Substitutions in a minibinder against a bacterial ketosteroid isomerase-like protein

The starting design, a 71-residue minibinder, meets its target, a bacterial ketosteroid isomerase-like protein, in two regions. The turn between its first two strands lies against target Ser35, Asn36, Asn53 and Trp85, while its helices and their connecting loops follow target Asn90 through Gly96. Every structure and outcome here comes from computation, and no binding has been measured.

Target sequence: MTPEECLRQYETASRNHDLDALLELIHDDAVYWFSNGTSHVGKPAIARAIRHNFETIEGEDYRILDPCWLIENDGCAVCTYRYEWAGKINGESMSGAGRGTCVMQRRGESWMVVHEHLSQGPAS

Starting design: GIRKTSFNFDLGRYGSAKVDYEYEEGDPEAEEKFFEKALNALIAAFPESAKALRSPRMKKVIRREVRRALQ

The two are predicted to dock like this:
């Protein structure tokens, strides 16, 4: 599995609200910074924060666009990307966009997310 | 006297809209003024959703939260 393939599995799990699949891609000691300004340290805290989104947004479509791999070597991968989301909240179709940084660490033949940093707003 | 409250609409991963509001106790216009401020903050935070945020359904949700916050 390549870092790009891991990123696409992450995207698919997010889109499908498949928390179990998503958590399999997240390192136990990961640190997540969400666009709302909150910090979530460790897999249990991250899981609770992601579950909030999954419970709030119904029928979500989530896309990772224009990944740029700043670092990709045998043990470490770092990319920046844009994201777009759409879904229903309180019965109304809503959507938005932002940017992300994803840091991955290799684990055997696969990759684990160790850090995600999101900020909202379209790229200029 | 002066009262303080806040509105928060939180989408975690995707951001939030937070508004602090200060008003004179008993002001009959406080609900409408706070509602407009909250709606504007939401549209500023989620501009791609402006049409949805202005819908009657979403305005009703926002107004309910504003009313609760003024209690």
């Amino acid at each position: 599995m390549t870092p790009e393939e891991c990123l696409r599995q992450y995207e698919t799990a997010s889109r499908n609200h498949d928390l179990d699949a998503l958590l399999e891609l997240i390192h136990d000691d990961a640190v997540y910074w969400f666009s709302n300004g909150t910090s979530h340290v460790g897999k249990p805290a991250i899981a609770r924060a992601i579950r909030h989104n999954f419970e709030t947004i119904e029928g979500e479509d989530y896309r990772i666009l224009d990944p740029c791999w700043l670092i990709e070597n045998d043990g470490c991968a770092v990319c920046t990307y844009r994201y777009e989301w759409a879904g229903k909240i309180n019965g109304e179709s809503m959507s938005g966009a932002g940017r992300g940084t994803c840091v991955m660490q290799r684990r055997g033949e696969s990759w684990m997310v160790v850090h995600e940093h999101l900020s909202q707003g379209p790229a200029s | 006297g002066i009262r303080k409250t806040s509105f928060n609409f939180d989408l975690g991963r995707y951001g939030s809209a937070k508004v602090d509001y200060e008003y004179e106790e008993g002001d009959p216009e406080a609900e409408e003024k706070f509602f407009e401020k909250a709606l504007n903050a939401l549209i500023a935070a989620f501009p791609e959703s402006a049409k949805a945020l202005r819908s009657p359904r979403m305005k009703k949700v926002i107004r309910r939260e504003v009313r609760r916050a003024l209690q």

The starting design is the first lead. Residues belong to the binder unless marked as the target's.

1. Q: Explain what p.Leu11Met + p.Glu48Trp + p.Arg57Pro + p.Met58Gly does to predicted binding. A: It greatly impairs it, leaving no reliable placement. Leu11 had rested against target Trp85 and Ile89, and Arg57 had formed a salt bridge with target Glu92. Proline removes that charge, and both proline and glycine may destabilize the third helix.

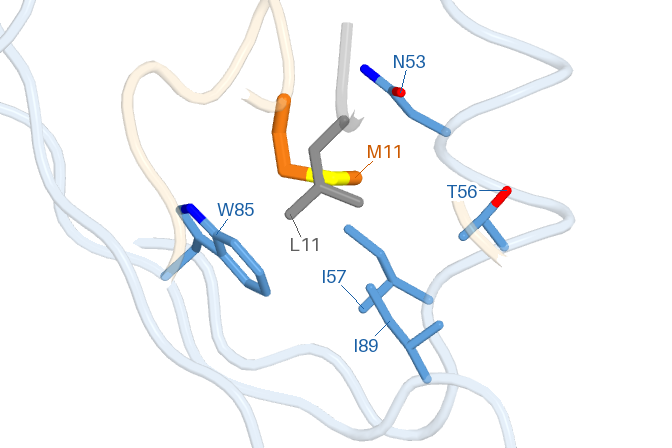
The p.Leu11Met site near target Trp85 and Ile89, with the old side chain gray, the new one orange and target residues blue. Dashes in these pictures mark polar contacts in a single prediction; the text follows the consensus of the predictions, so the two can differ.

2. Q: Does p.Arg13Glu + p.Phe46Lys + p.Leu53Met + p.Arg57Gln make this a weaker binder? A: Yes, it is predicted to be weaker, and it sits differently. Glu13 touches target Phe34 and Asn36 but lacks the arginine's hydrogen bonds to target Ser14, Ser35 and Asn53. Positions 53 and 57 let go of target Met94 and Glu92, so both regions suffer.

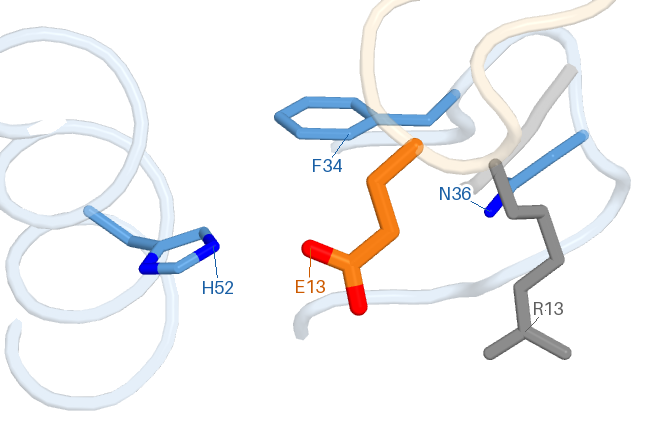
The p.Arg13Glu site near target Phe34, Asn36 and His52, with the old binder superimposed on the new pose.

3. Q: Is p.Leu11Thr + p.Tyr14His + p.Ala45Met + p.Phe46Arg expected to increase affinity? A: No; a large decrease is expected, with no dependable pose. Tyr14 had nestled among target Ile57, Tyr62, Tyr83 and Trp85. Smaller, more polar residues at 11 and 14 probably suit this hydrophobic surface poorly.

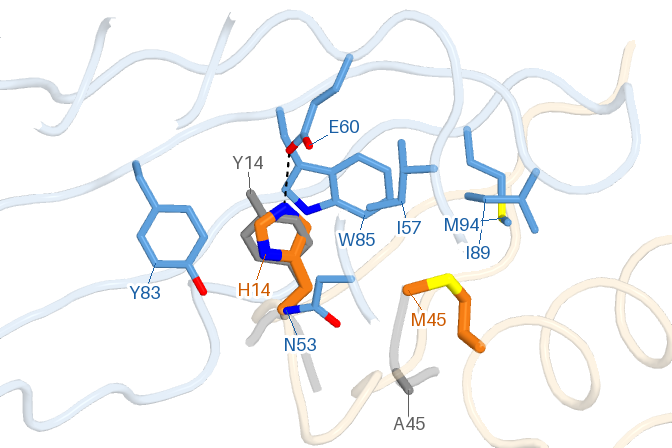
The p.Tyr14His + p.Ala45Met sites with target Ile57, Glu60, Tyr83 and Trp85.

4. Q: Will p.Ala45Leu + p.Val61Ile let the binder engage the target more strongly? A: No, less strongly in the model. Leu45 adds contact with target Gln120, and Ile61 still meets target Asn90. However, Tyr14 loses its backbone hydrogen bond to target Gln120 and Glu48 leaves target Gly96, suggesting that the added bulk disturbs the fit.

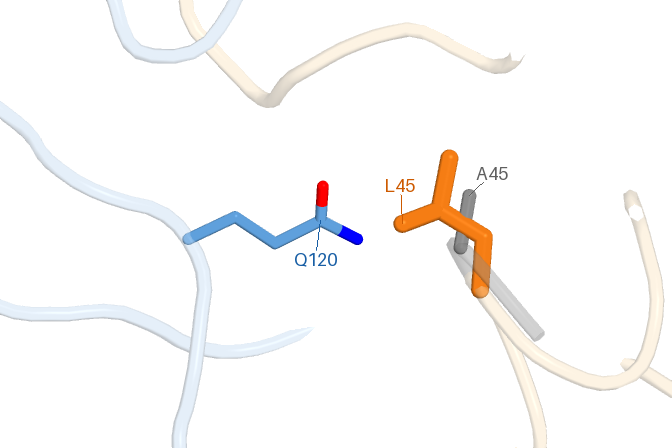
The p.Ala45Leu site beside target Gln120.

5. Q: Explain what p.Arg13Glu + p.Ser49Val + p.Ala52Lys + p.Arg57Leu does to modelled binding. A: It impairs it severely, and the arrangement becomes uncertain. Both arginines go again, as does Ser49, which had hydrogen-bonded to the backbone of target Ser95. Valine has no hydroxyl to offer there, though its share of the loss is unknown.

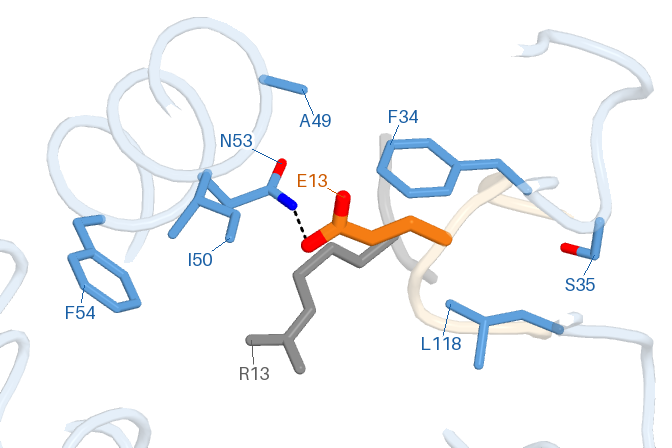
The p.Arg13Glu site near target Phe34, Ser35 and Asn53.

6. Q: Does p.Gly15Thr + p.Met58Gly weaken the binder? A: Yes, it is computed to be much weaker, with no settled position. Gly15 had only grazed target Ser35, Asn36 and Gln120, but may leave room that a side chain would crowd. Glycine at 58 removes the side chain that lay against target Glu92.

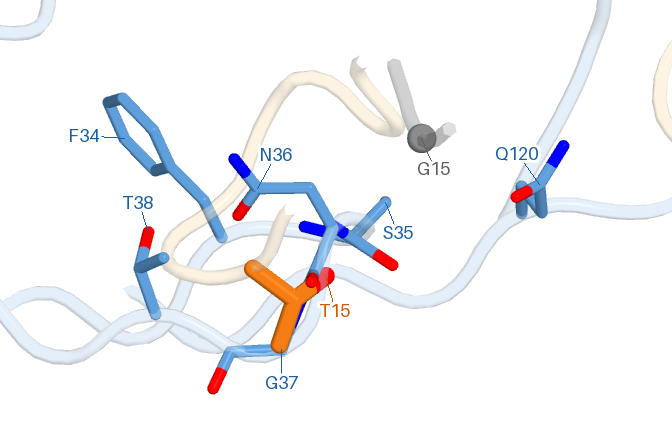
The p.Gly15Thr variant overlaid on the earlier pose, near target Ser35, Asn36 and Gln120.

7. Q: Is p.Tyr14Phe + p.Phe46Ile + p.Glu48Asn + p.Ser55Lys expected to raise affinity? A: No; a decrease is expected. Phe14 keeps the ring's contacts but loses the hydrogen bonds to target Glu60 and Gln120, and Leu11 slips off target Ile89. New salt bridges, from Lys55 to target Glu92 and Arg13 to target Glu60, apparently do not compensate.

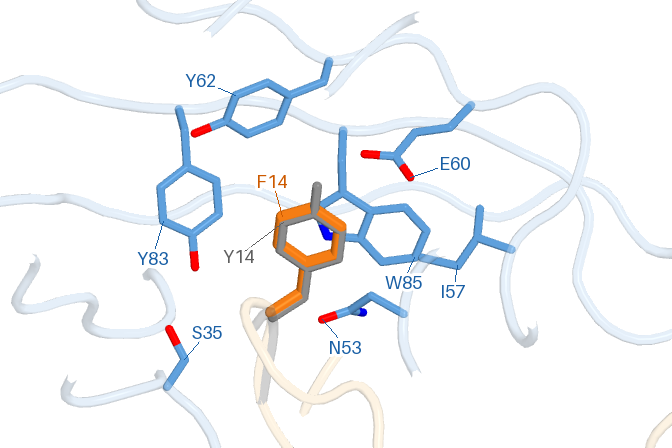
The p.Tyr14Phe site among target Glu60, Tyr62, Tyr83 and Trp85.

8. Q: Will p.Leu11Met + p.Ala45Leu strengthen engagement? A: No, far weaker engagement is predicted, without a trustworthy pose. Leu45 still allowed a pose in trial 4, which casts suspicion on Met11. Branched leucine may fit against target Trp85 and Ile89 better than flexible methionine.

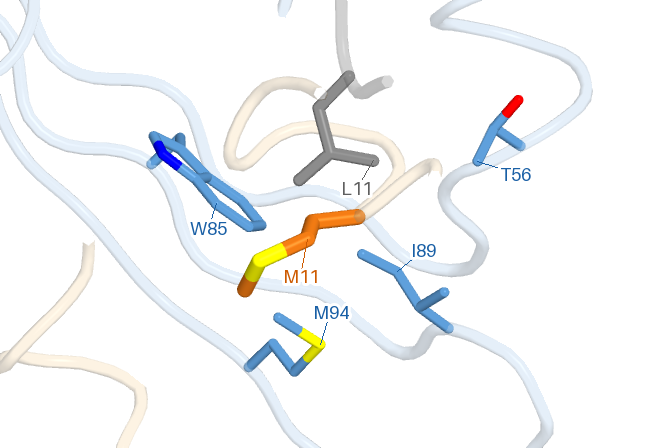
The p.Leu11Met variant overlaid on the earlier pose, near target Trp85 and Ile89.

9. Q: Explain what p.Gly12Pro + p.Ser49Phe does to computed binding. A: It sharply impairs it, and placement is unreliable. Gly12 had paired backbone to backbone with target Asn36, which proline may disrupt through its rigid ring and missing amide hydrogen. Phe49 also puts a large ring where a small serine met target Met94 and Ser95.

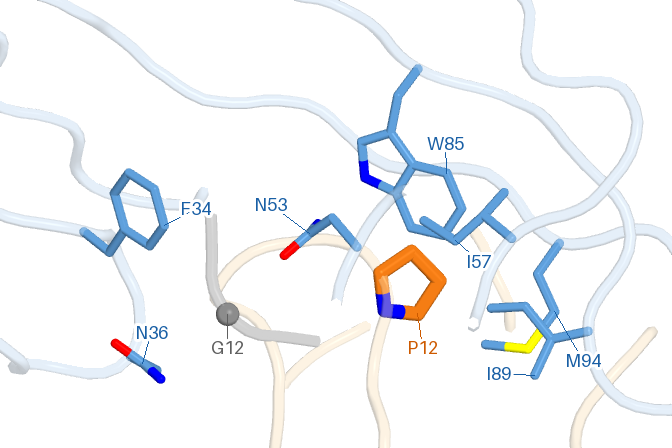
The p.Gly12Pro variant overlaid on the earlier pose, near target Phe34, Asn36 and Asn53.

10. Q: Does p.Asp10Phe + p.Gly15Tyr + p.Ser49Trp + p.Val61Gln give a weaker binder? A: Yes, much weaker by prediction, with no clear pose. Phenylalanine cannot reproduce the hydrogen bond from Asp10 to target Asn36, and aromatic rings may overcrowd positions 15 and 49.

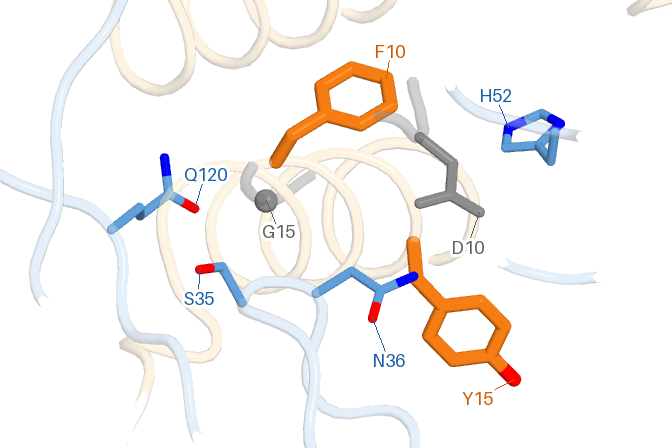
The p.Gly15Tyr + p.Asp10Phe variant overlaid on the earlier pose, near target Asn36, His52 and Gln120.

11. Q: Is p.Gly12Gln + p.Ser16Ala expected to increase affinity? A: Yes, an increase is expected, and this becomes the current lead. Gln12 keeps the backbone pairing with target Asn36, adds hydrogen bonds to target Asn36 and His40, and touches target Phe34, Ala49 and His52. Ala16 settles against target Asn36, and Leu11 gains target Thr56 and Ile57. Glutamine's reach and amide group plausibly help, although neither substitution is tested alone.

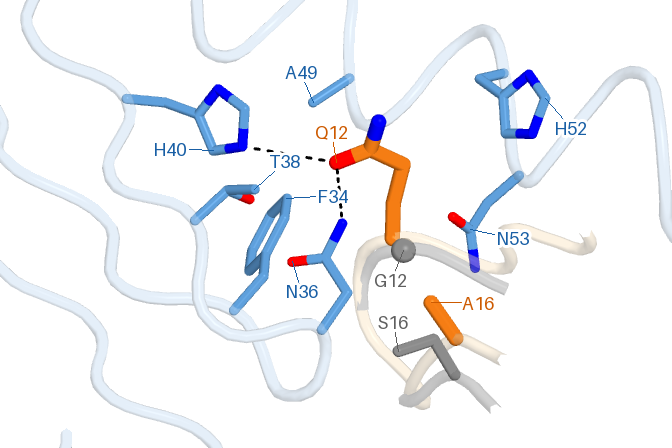
The p.Gly12Gln + p.Ser16Ala sites with target Asn36, His40, Ala49 and His52.

12. Q: Will p.Ile2Lys + p.Asn40Asp + p.Ala45Thr + p.Glu48Arg let the binder engage more strongly? A: Yes, more strongly in the model, so all four join the current lead. Arg48 keeps the contact with target Gly96 and adds a salt bridge to target Glu84, which glutamate would tend to repel. That is a likely contributor. Thr45 retains the backbone hydrogen bond to target Gln120, positions 2 and 40 stay off the interface, and Gln12 loses target Phe34.

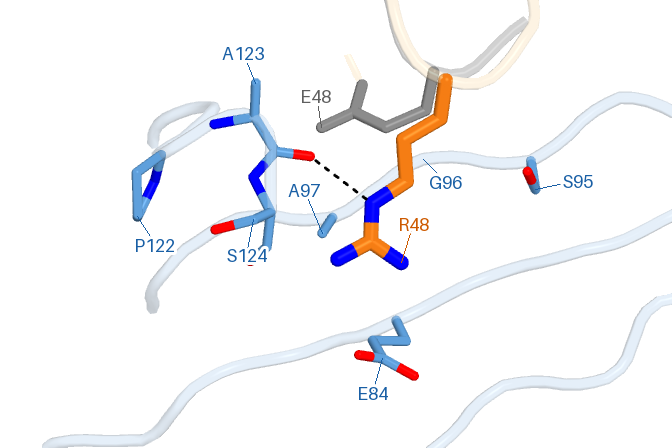
The p.Glu48Arg site near target Glu84, Ser95 and Gly96.

13. Q: Explain what p.Phe46Val + p.Met58Lys does to predicted binding. A: It greatly impairs it, leaving the pose in doubt. In the current lead, Phe46 touches target Met94, and Met58 lies along target Asn90 and Glu92. A shorter side chain at 46 and a charge at 58 may loosen this packing.

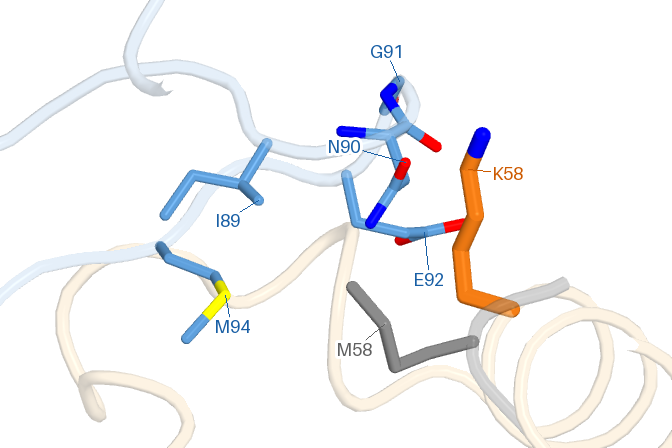
The p.Met58Lys variant overlaid on the earlier pose, near target Asn90, Glu92 and Met94.

14. Q: Does p.Phe9Gln + p.Gly15Asn + p.Ser49Leu + p.Val61Ala weaken the binder? A: Yes, it is modelled as far weaker and cannot be placed reliably. Phe9 had covered target Ile89 and Val61 had met target Asn90. Both give up hydrophobic bulk, while the small residues at 15 and 49 grow, so several causes are possible.

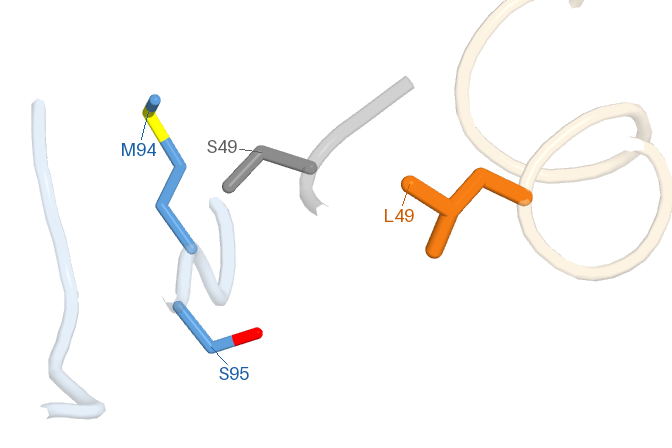
The p.Ser49Leu variant overlaid on the earlier pose, beside target Met94 and Ser95.

15. Q: Is p.Gly15Thr + p.Arg48Asn expected to improve affinity? A: No; a large decrease is expected. Asn48 loses the salt bridge to target Glu84. Thr15 hydrogen-bonds to target Gln120, but Tyr14 loses its backbone bond to that residue and Gln12 its bond to target His40. The new side chain may be displacing the turn.

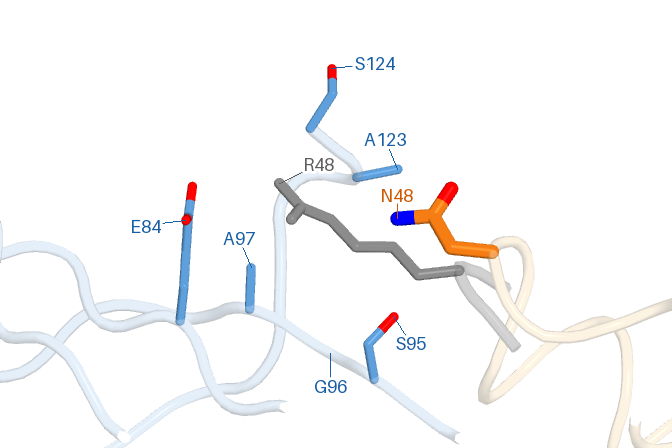
The p.Arg48Asn site near target Glu84, Ser95 and Gly96.

16. Q: Will p.Arg48Glu + p.Arg57Ala give stronger engagement? A: No, weaker engagement is predicted. Glu48 still touches target Gly96 but forfeits the salt bridge to target Glu84. Ala57 loses the hydrogen bond to the backbone of target Gly91 and only brushes target Glu92. This acidic stretch seems to prefer long, positive side chains.

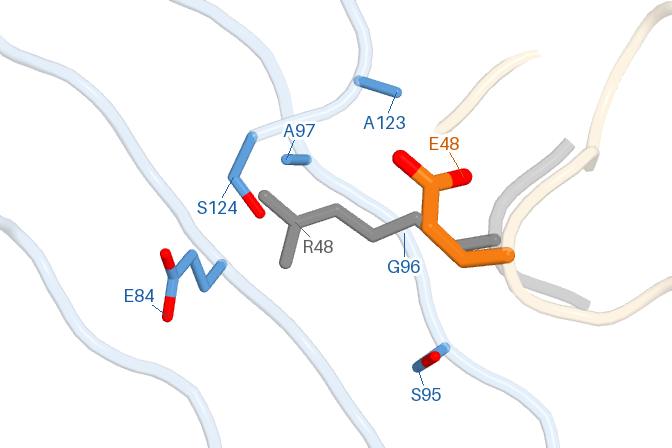
The p.Arg48Glu site near target Glu84, Ser95 and Gly96.

17. Q: Explain what p.Leu11Val + p.Gln12Lys + p.Tyr14Met + p.Gly15Tyr does to modelled binding. A: It severely impairs it, and no convincing pose emerges. Valine shortens the reach toward target Trp85, lysine replaces the amide that bonded to target Asn36 and His40, and methionine lacks tyrosine's ring and hydroxyl. Any of these, or the bulk at 15, could unseat the turn.

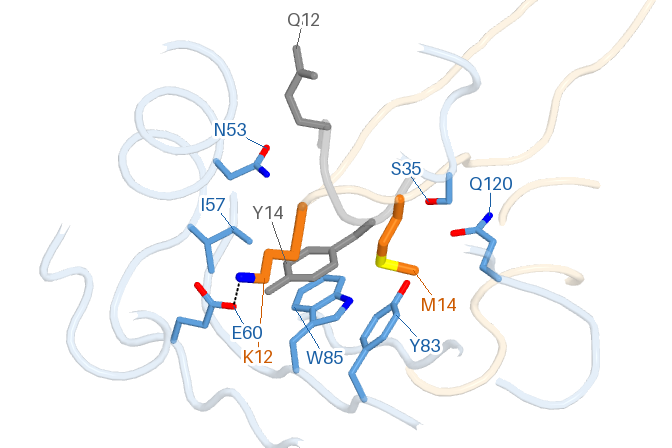
The p.Tyr14Met + p.Gln12Lys sites with target Ser35, Asn53, Glu60 and Trp85.

18. Q: Does p.Arg13Asp + p.Arg48Leu + p.Ser49Tyr + p.Val61Lys make a weaker binder? A: Yes, a much weaker one is predicted, with uncertain placement. Aspartate is probably too short to replace Arg13 at target Ser14 and Phe34. Leu48 cannot form a salt bridge with target Glu84, and Tyr49 again enlarges a small contact residue.

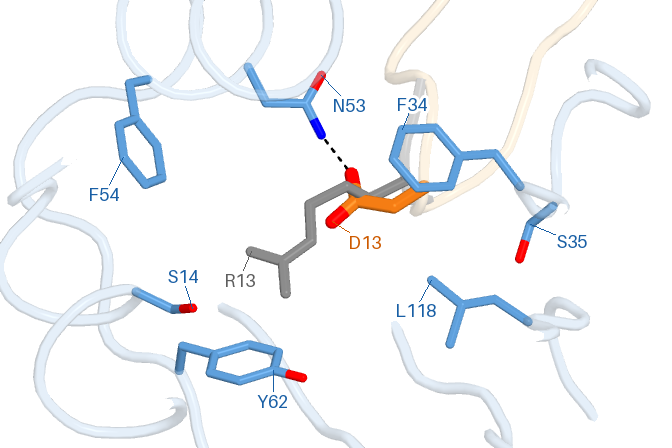
The p.Arg13Asp site near target Ser14, Phe34, Ser35 and Asn53.

19. Q: Is p.Gly15Pro + p.Ala16Ser + p.Phe46Val + p.Arg57His expected to increase affinity? A: No; a steep decrease is expected, and the pose is unresolved. Proline may distort the second strand next to Ala16, which had rested on target Asn36. The shorter residues at 46 and 57 may also fall short of target Met94 and Gly91.

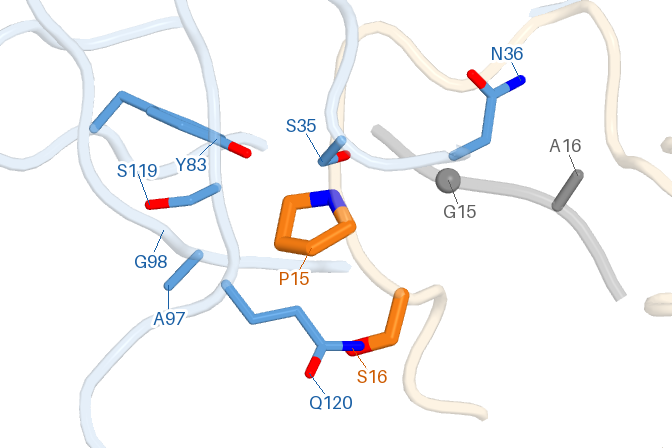
The p.Gly15Pro + p.Ala16Ser sites near target Ser35, Asn36 and Gln120.

The best design is the lead from trial 12, carrying p.Ile2Lys + p.Gly12Gln + p.Ser16Ala + p.Asn40Asp + p.Ala45Thr + p.Glu48Arg. It is predicted to bind far better than the starting design, with a confidently modelled interface.

Final design: GKRKTSFNFDLQRYGAAKVDYEYEEGDPEAEEKFFEKALDALIATFPRSAKALRSPRMKKVIRREVRRALQ

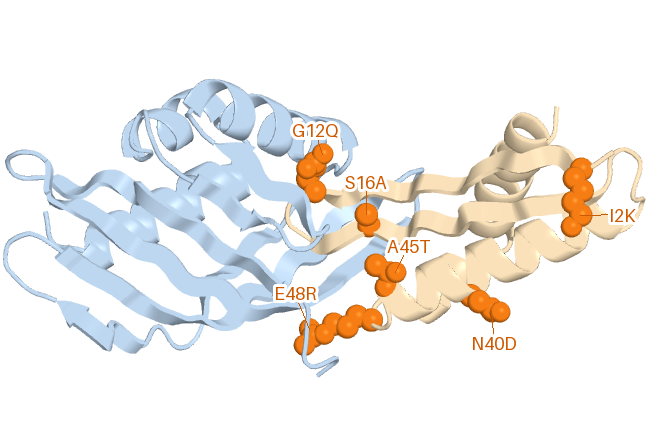
The whole final complex, with the target pale blue, the binder pale orange and side chains that differ from the start as orange spheres.

What does this target want? Since substitutions always come in groups, preferences at single positions are inferences. Around the turn, the predictions favor hydrophobic Phe9 and Leu11 against target Ile89, Asp10 and Gln12 hydrogen-bonding to target Asn36, and Arg13 reaching target Ser14. They also favor Tyr14, with its ring among the target's aromatics and its hydroxyl available to target Glu60, followed by small Gly15 and Ala16.

In the helical region, they favor a modest side chain at 45, Arg48 opposite target Glu84, and Arg57 beside target Gly91 and Glu92. Small, polar Ser49 suits the backbone of target Ser95, while Phe46, Leu53, Met58 and Val61 supply nonpolar contact from target Asn90 to Met94. The predictions argue against acidic residues at 13 and 48, added bulk at 15 and 49, proline in the contacting strands or helix, and glycine or lysine at 58.